# Tuning a minibinder against a DCN1-like protein

The target is a DCN1-like protein, from a family that helps attach NEDD8 to cullins. Its binding site here is mostly helical, with a broad hydrophobic surface bordered by charged side chains and loops that expose their backbone.

Target sequence: MLSFTWLLVRGVLLGDFTSSDSKEKDQRSLDINTAKCMLGLLLGKIWPLFPVFHQFLEQSKYKVINKDQWCNVLEFSRTINLDLSNYDEDGAWPVLLDEFVEWYKDKQMS

Starting binder, 67 residues: PPGLSRRERRTAELLARASPADRRLYRLMERMFDAGVKIQRIAKRTGRPGEAPSITIEAFKEMIKAQ

In silico complex, binder last:
């Protein structure tokens, strides 16, 4: 019943994903719903803004999350103040995070 | 070799100063993404794309247990 699931999980965890998939690296993105769930499991208890970020993603046009966006969300969560006071629009953040910051500031003004 | 972008430089500086716990979190985050992408691809290729989220969550839980 769950044999496909556990065989796949075990295969992934045992590490046969070194170089064989590099030729298809243009598909290196997560479906947005998978990404939201995984971000919630990782950040939901350690980043107080995560529920607000989740709301942003739900209303956004993003259908996938790439690795650059993924890693930068973590970096953002660990380095940017909850009031966004140290966010630098010229700090080379992915556009997704620029959009989140603008959206959040706009909501706070309404 | 080409120089680092501003974003790459920021990330490198962060990792250089990161606590051991934060470094483990960054490595886990990267491994989670790579695992999720591969699971999503395999699920699609085997005709089970709707199973990718649940399988990916299970892989994530196993990766946490291995920490």
């Amino acid at each position: 019943m769950l044999s496909f699931t556990w065989l796949l999980v075990r295969g992934v965890l045992l590490g046969d994903f070194t170089s064989s998939d590099s030729k298809e690296k243009d598909q290196r993105s997560l479906d947005i719903n998978t990404a939201k769930c995984m971000l919630g499991l990782l950040l939901g208890k350690i980043w107080p803004l995560f529920p607000v970020f989740h709301q942003f993603l739900e209303q956004s046009k993003y259908k996938v999350i790439n690795k650059d966006q993924w890693c930068n969300v973590l970096e953002f969560s660990r380095t940017i103040n909850l009031d966004l006071s140290n966010y630098d629009e010229d700090g080379a953040w992915p556009v997704l995070l620029d959009e989140f910051v603008e959206w959040y500031k706009d909501k706070q003004m309404s | 070799p080409p120089g680092l972008s501003r974003r790459e430089r920021r990330t490198a500086e962060l990792l250089a100063r990161a606590s051991p716990a934060d470094r483990r979190l960054y490595r886990l985050m990267e491994r989670m993404f790579d695992a999720g992408v591969k699971i999503q691809r395999i699920a699609k290729r085997t005709g089970r794309p709707g199973e990718a989220p649940s399988i990916t969550i299970e892989a994530f839980k196993e990766m946490i247990k291995a920490q």

All structures and binding effects were computed, and none was measured. Each variant was made from the best design so far and compared with it, and a mutation was carried forward only if it improved predicted binding. Mutations always refer to the binder.

## 1. F33R

Under F33R, predicted affinity fell sharply. Phe33, in the binder's second helix, had rested against target Arg28, Ser29, Leu30, Asn66, Lys67 and Trp70. The arginine variant could not be placed reliably, so its contacts are unknown. A likely explanation is that a charge is costly to bury beside leucine and tryptophan.

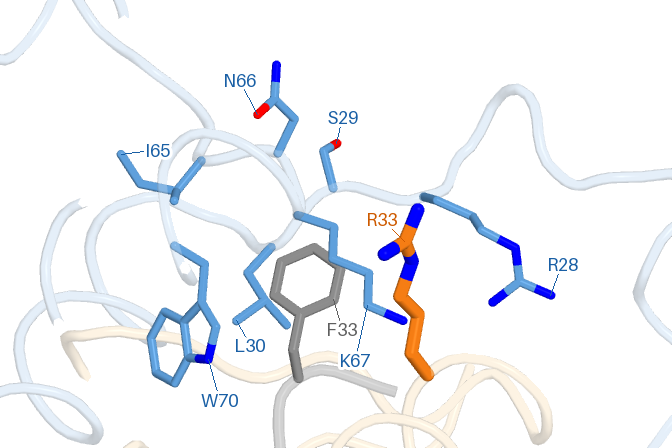
F33R laid onto the earlier design's pose, with the old side chain gray, the new one orange, and target residues including Leu30, Lys67 and Trp70 blue. Throughout, dashed lines are the polar contacts of just the one model drawn; the text counts only contacts that most of the models share.

## 2. L14W

L14W was strongly favorable for predicted binding and was carried forward. In the first helix, Leu14 had touched target Glu75 and Thr79, and tryptophan kept both while reaching Arg78. Its broad ring probably covered more of these side chains' nonpolar portions. Elsewhere, binder Tyr26 gained contact with target Cys71, while binder Glu30 lost its salt bridge to target Lys67.

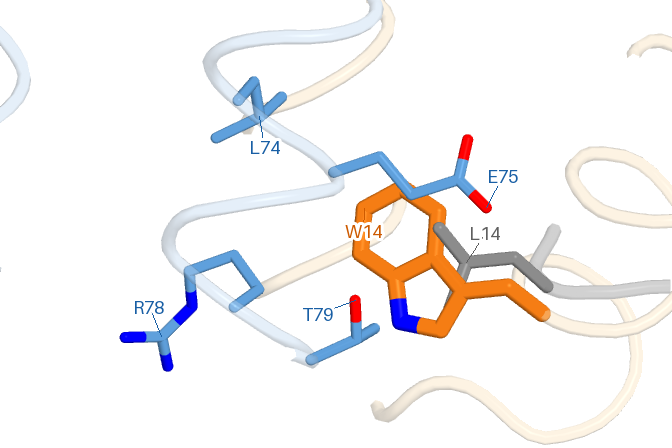
L14W beside target Leu74, Glu75, Arg78 and Thr79.

## 3. T56I

With T56I, predicted binding stayed put. Both side chains at this third-helix position lay against target Thr34 and Met38, so the more hydrophobic residue found no new partner.

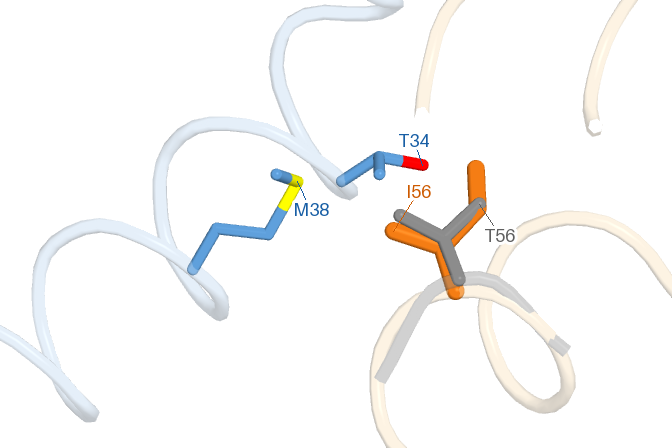
T56I beside target Thr34 and Met38.

## 4. W14K

W14K rendered the modelled binder far less sticky toward the target, so Trp14 stayed. Lysine formed a salt bridge with target Glu75 but gave up Arg78 and Thr79, and binder Arg7 lost contacts too. An ion pair at the surface apparently could not replace the ring's broad packing.

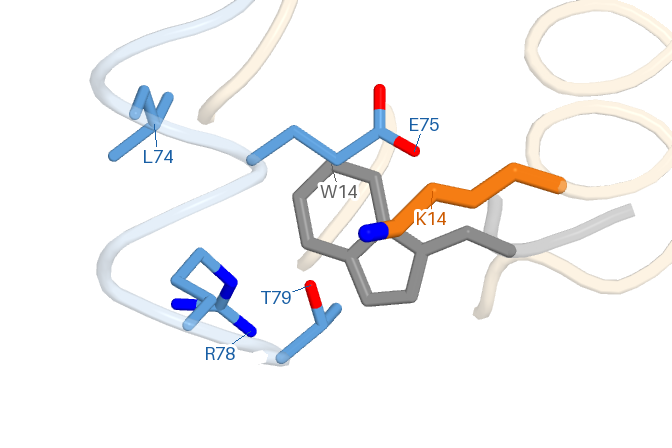
W14K beside target Glu75, Arg78 and Thr79.

## 5. V37T

Under V37T, computed affinity hardly moved. Threonine has nearly valine's shape, and it kept the same contacts from the second helix to target Arg28, Ser29 and Leu30.

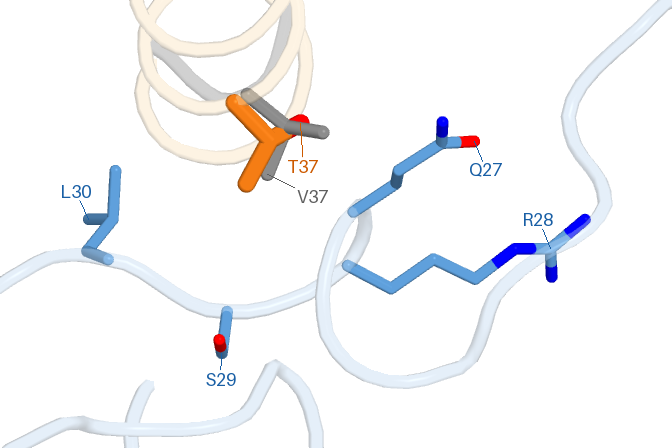
V37T against the target loop from Gln27 to Leu30.

## 6. F33Y

F33Y had no clear effect on predicted binding. Tyrosine retained the ring's packing against target Leu30 and Trp70 and added hydrogen bonds to the backbone of Leu30, Ile65 and Lys67, but lost contact with Arg28 and Ser29. The new bonds may only have repaid the cost of stripping water from the hydroxyl.

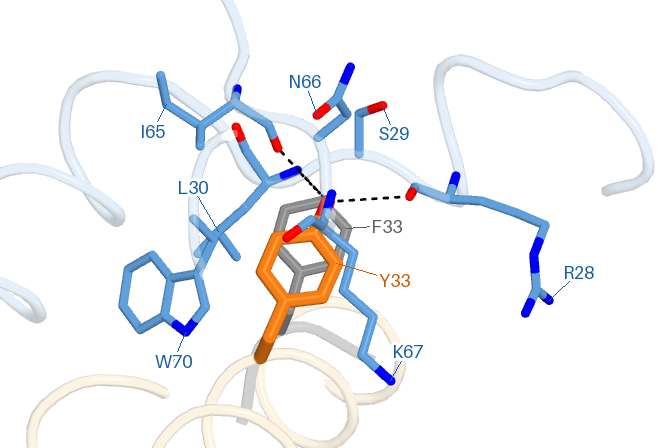
F33Y among target Leu30, Ile65, Lys67 and Trp70.

## 7. D34L

With D34L, predicted binding held steady. Asp34, in the second helix, had formed a salt bridge with target Lys67, whereas leucine made no lasting contact. Binder Glu30 took over the pairing with that lysine, which may have covered the loss.

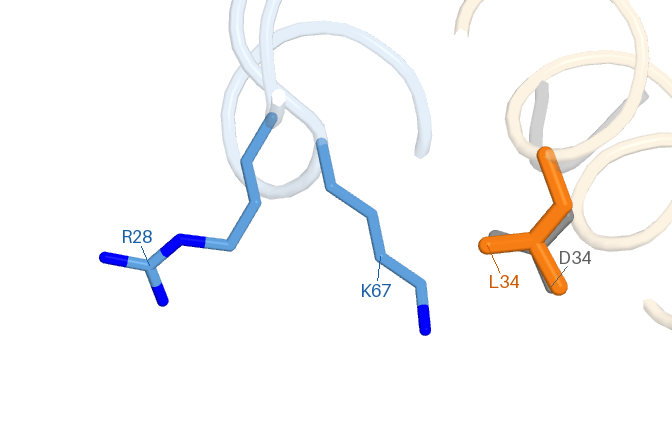
D34L near target Arg28 and Lys67.

## 8. M29Q

M29Q left the modelled binder about as sticky as before. In the second helix, glutamine preserved methionine's contacts with target Leu42, Trp70 and Leu74, touched Cys71 and added a side-chain hydrogen bond to Trp70. Placing an amide in such hydrophobic surroundings may have offset those gains.

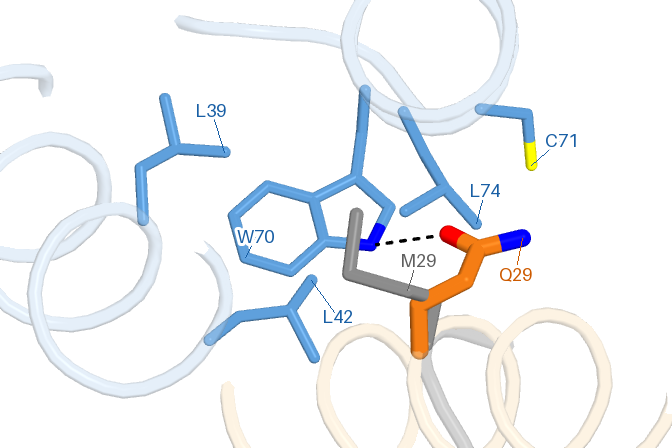
M29Q among target Leu42, Trp70, Cys71 and Leu74.

## 9. F33L

Under F33L, expected affinity was essentially unchanged. Leucine reached less of the target than phenylalanine but still met Leu30, Lys67 and Trp70. Taken with the tyrosine and arginine results, this suggests that the position needs uncharged, largely hydrophobic bulk, with the ring optional.

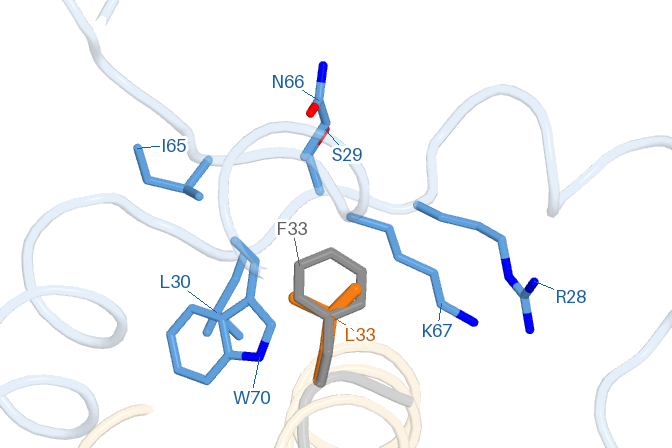
F33L among target Leu30, Lys67 and Trp70.

## 10. R48I

R48I was neutral for predicted binding. Arg48, in a binder loop, had leaned on target Phe4, and isoleucine found no stable partner. That contact seems to have been dispensable.

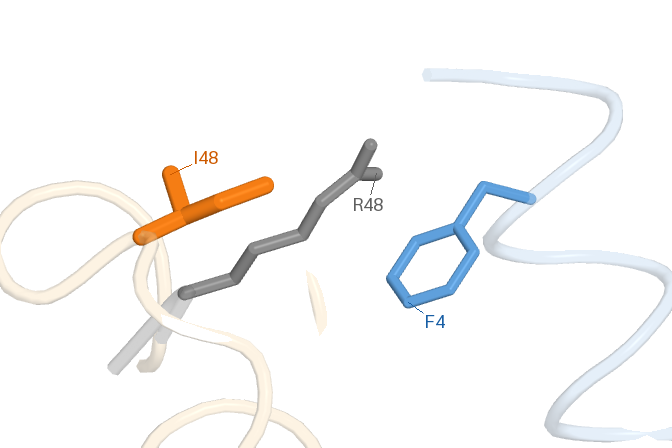
R48I near target Phe4.

## 11. K38M

With K38M, computed binding stayed level. Lys38, in the second helix, had only grazed target Phe17 and Ser19. Methionine settled against Phe17, a chemically sensible pairing that brought no evident benefit.

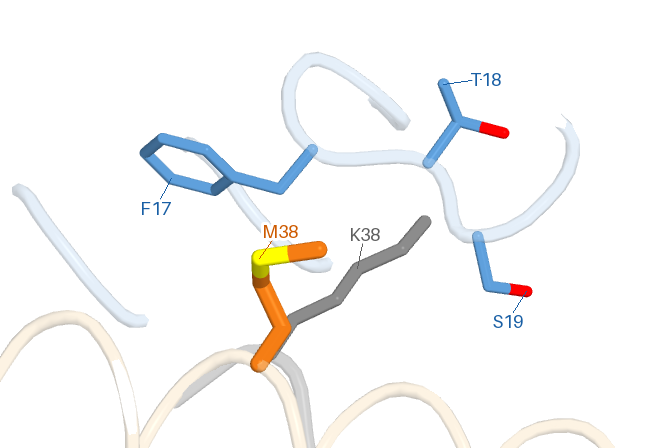
K38M near target Phe17, Thr18 and Ser19.

## 12. R10K

R10K made the binder no more or less sticky in the prediction. From the first helix, Arg10 had formed a salt bridge with target Glu75, touched Trp93, and hydrogen-bonded to Asn72 and the backbone of Gly91 and Ala92. Lysine merely touched Gly91. However, binder Arg7 traded some of its own partners for target Asn72, Glu75 and Gly91, probably masking the loss.

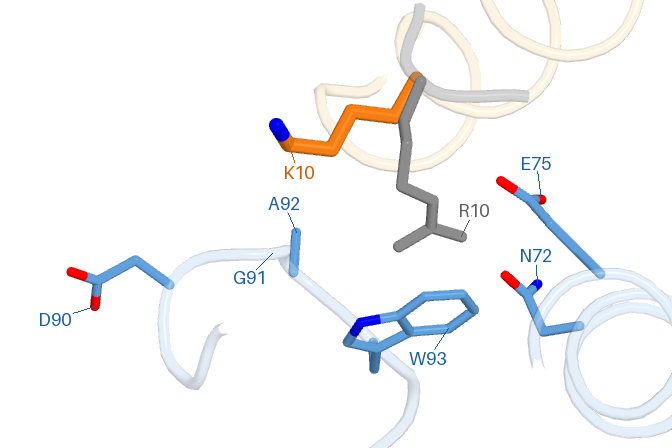
R10K beside target Asn72, Glu75 and the loop from Asp90 to Trp93.

## 13. L25I

Under L25I, predicted affinity did not shift appreciably. Both isomers reached from the second helix to target Leu42 and Leu74, suggesting that this hydrophobic patch tolerates either branching pattern.

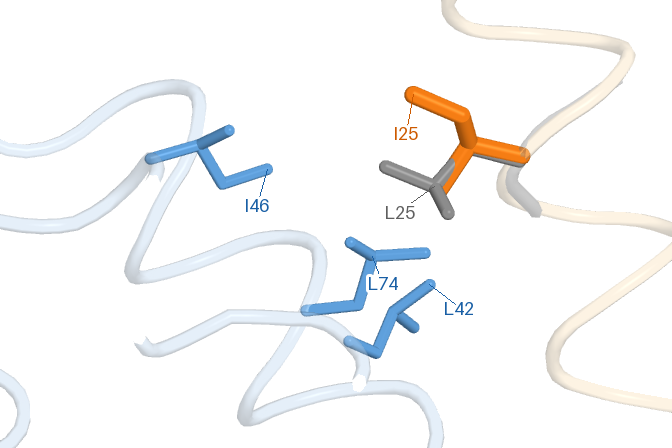
L25I near target Leu42, Ile46 and Leu74.

## 14. R24K

R24K had no real effect on modelled binding. Neither residue at this second-helix position made sustained contact with the target, and the positive charge was conserved.

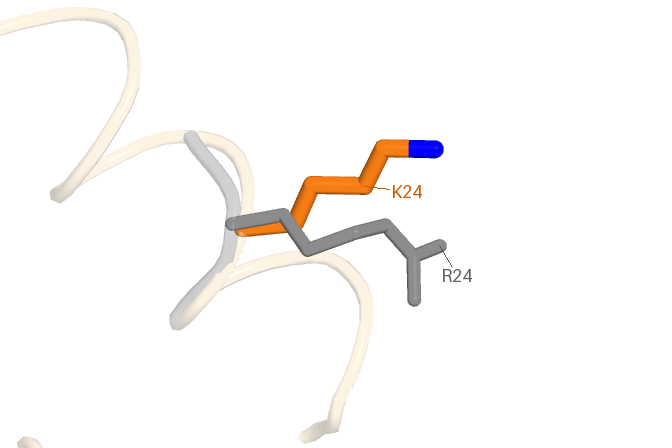
R24K, with no target residue close enough to be drawn.

## 15. E30W

With E30W, predicted binding remained where it was. Glu30, in the second helix, had touched target Lys67, and tryptophan reached Cys71 as well. The contacts do not explain why a larger ring helped at binder position 14 but not here.

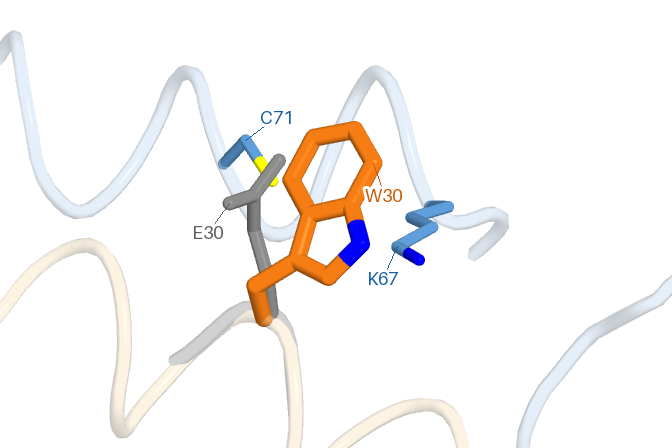
E30W beside target Lys67 and Cys71.

## 16. F60L

F60L rendered the modelled binder stickier and was carried forward alongside L14W. In the third helix, Phe60 had contacted target Met38 and Leu41, while leucine kept only Met38. Around it, binder Ile57, Lys61 and Met63 gained contacts with target Thr34, Leu41 and Val9, respectively, although binder Thr56 lost target Met38. The smaller side chain may have let the helix seat better.

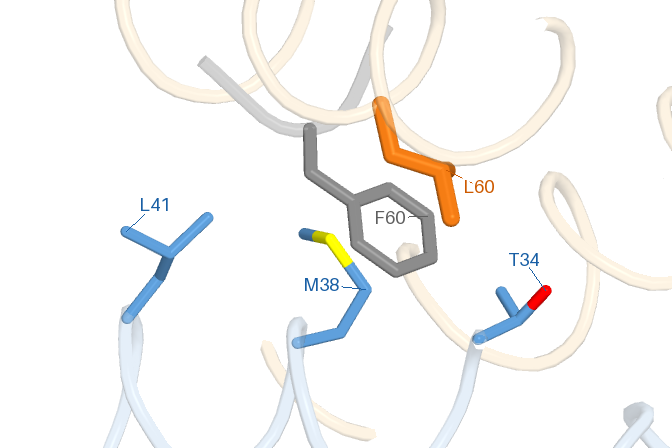
F60L beside target Thr34, Met38 and Leu41.

## 17. I42Q

Under I42Q, computed affinity stayed about the same. Ile42, in the second helix, had touched target Leu8 and Phe17, and glutamine retained only Phe17. Binder Thr46 picked up target Phe4, perhaps compensating.

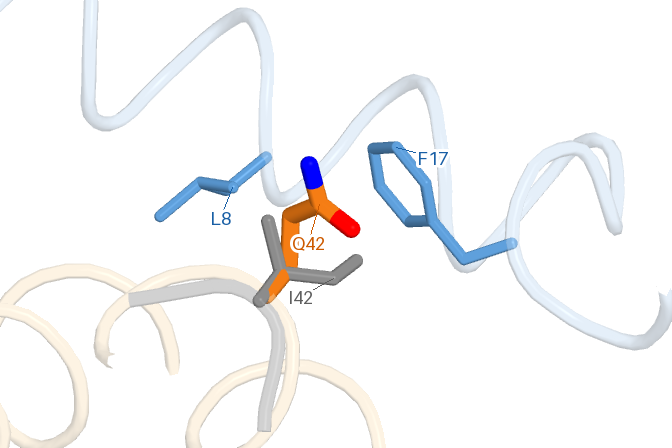
I42Q near target Leu8 and Phe17.

## 18. P53Q

P53Q was neither favorable nor unfavorable for predicted binding. Pro53, in the third helix, had just brushed target Asp31 and Thr34, whereas glutamine lay against Asn33 and Thr34. Contacts elsewhere were both gained and lost, and may have balanced out.

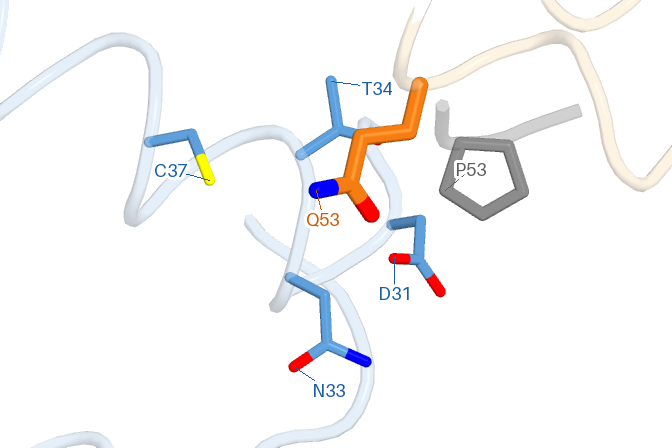
P53Q near target Asp31, Asn33, Thr34 and Cys37.

## 19. M32A

With M32A, predicted binding went up, and the mutation was kept. Met32, in the second helix, had rested on target Leu42, while alanine only skimmed Met38, Leu42 and Trp70. Binder Arg48, Ile55 and Thr56 gained contacts with target Phe4, Leu8 and Met38, respectively, while binder Ile57 and Met63 lost target Thr34 and Val9. Removing bulk plausibly allowed a better fit nearby, although the contacts alone do not establish that.

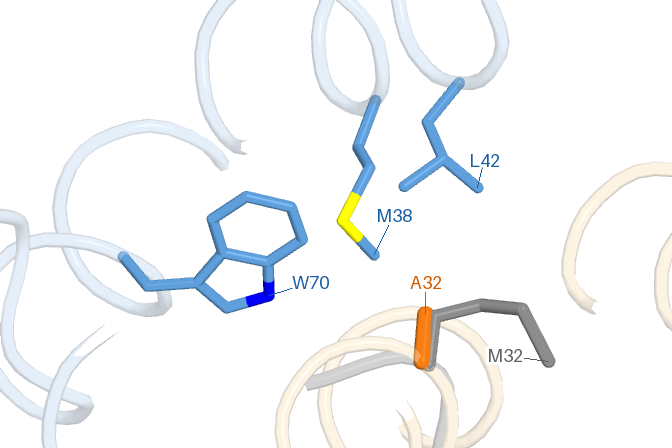
M32A near target Met38, Leu42 and Trp70.

## The best design and what the target wants

The best design combined L14W, F60L and M32A, and its predicted binding was far better than that of the start, with a confidently modelled interface.

Final sequence: PPGLSRRERRTAEWLARASPADRRLYRLMERAFDAGVKIQRIAKRTGRPGEAPSITIEALKEMIKAQ

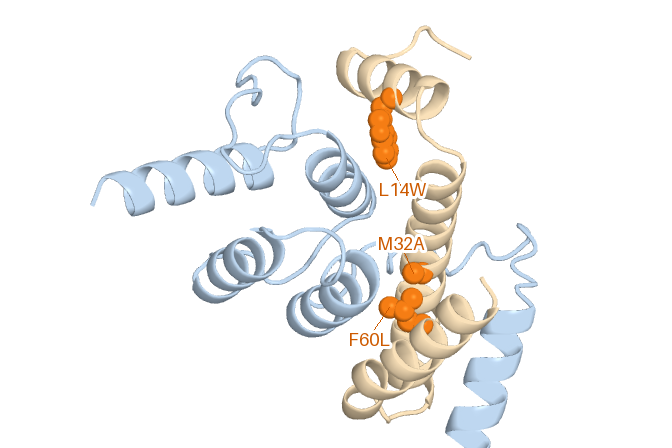
The whole final complex, with the target pale blue, the binder pale orange and the side chains that differ from the start as orange spheres.

The predictions were most sensitive at binder positions 14 and 33. At 14, they favored tryptophan, spanning target Glu75, Arg78 and Thr79, over both leucine and lysine. At 33, facing target Leu30 and Trp70, they accepted phenylalanine, tyrosine or leucine and strongly disfavored arginine.

Over the hydrophobic surface around target Met38, Leu41 and Leu42, the predictions favored smaller nonpolar side chains: alanine over methionine at binder position 32, and leucine over phenylalanine at 60.

On the polar border, binder Arg7 and Arg10 engaged target Asp68, Glu75 and nearby loop backbone. Binder Asp22, Asp34 and Arg41 paired with target Arg78, Lys67 and Glu24, respectively. Of these binder positions, only 10 and 34 were varied, and each time a neighbor stepped in, so their tolerance may depend on that backup.

Overall, the predictions favor a broad aromatic at 14, uncharged bulk at 33 and modest size at 32 and 60. They argue against putting a positive charge at 14 or 33, and against assuming that an extra hydrogen bond or contact will strengthen binding.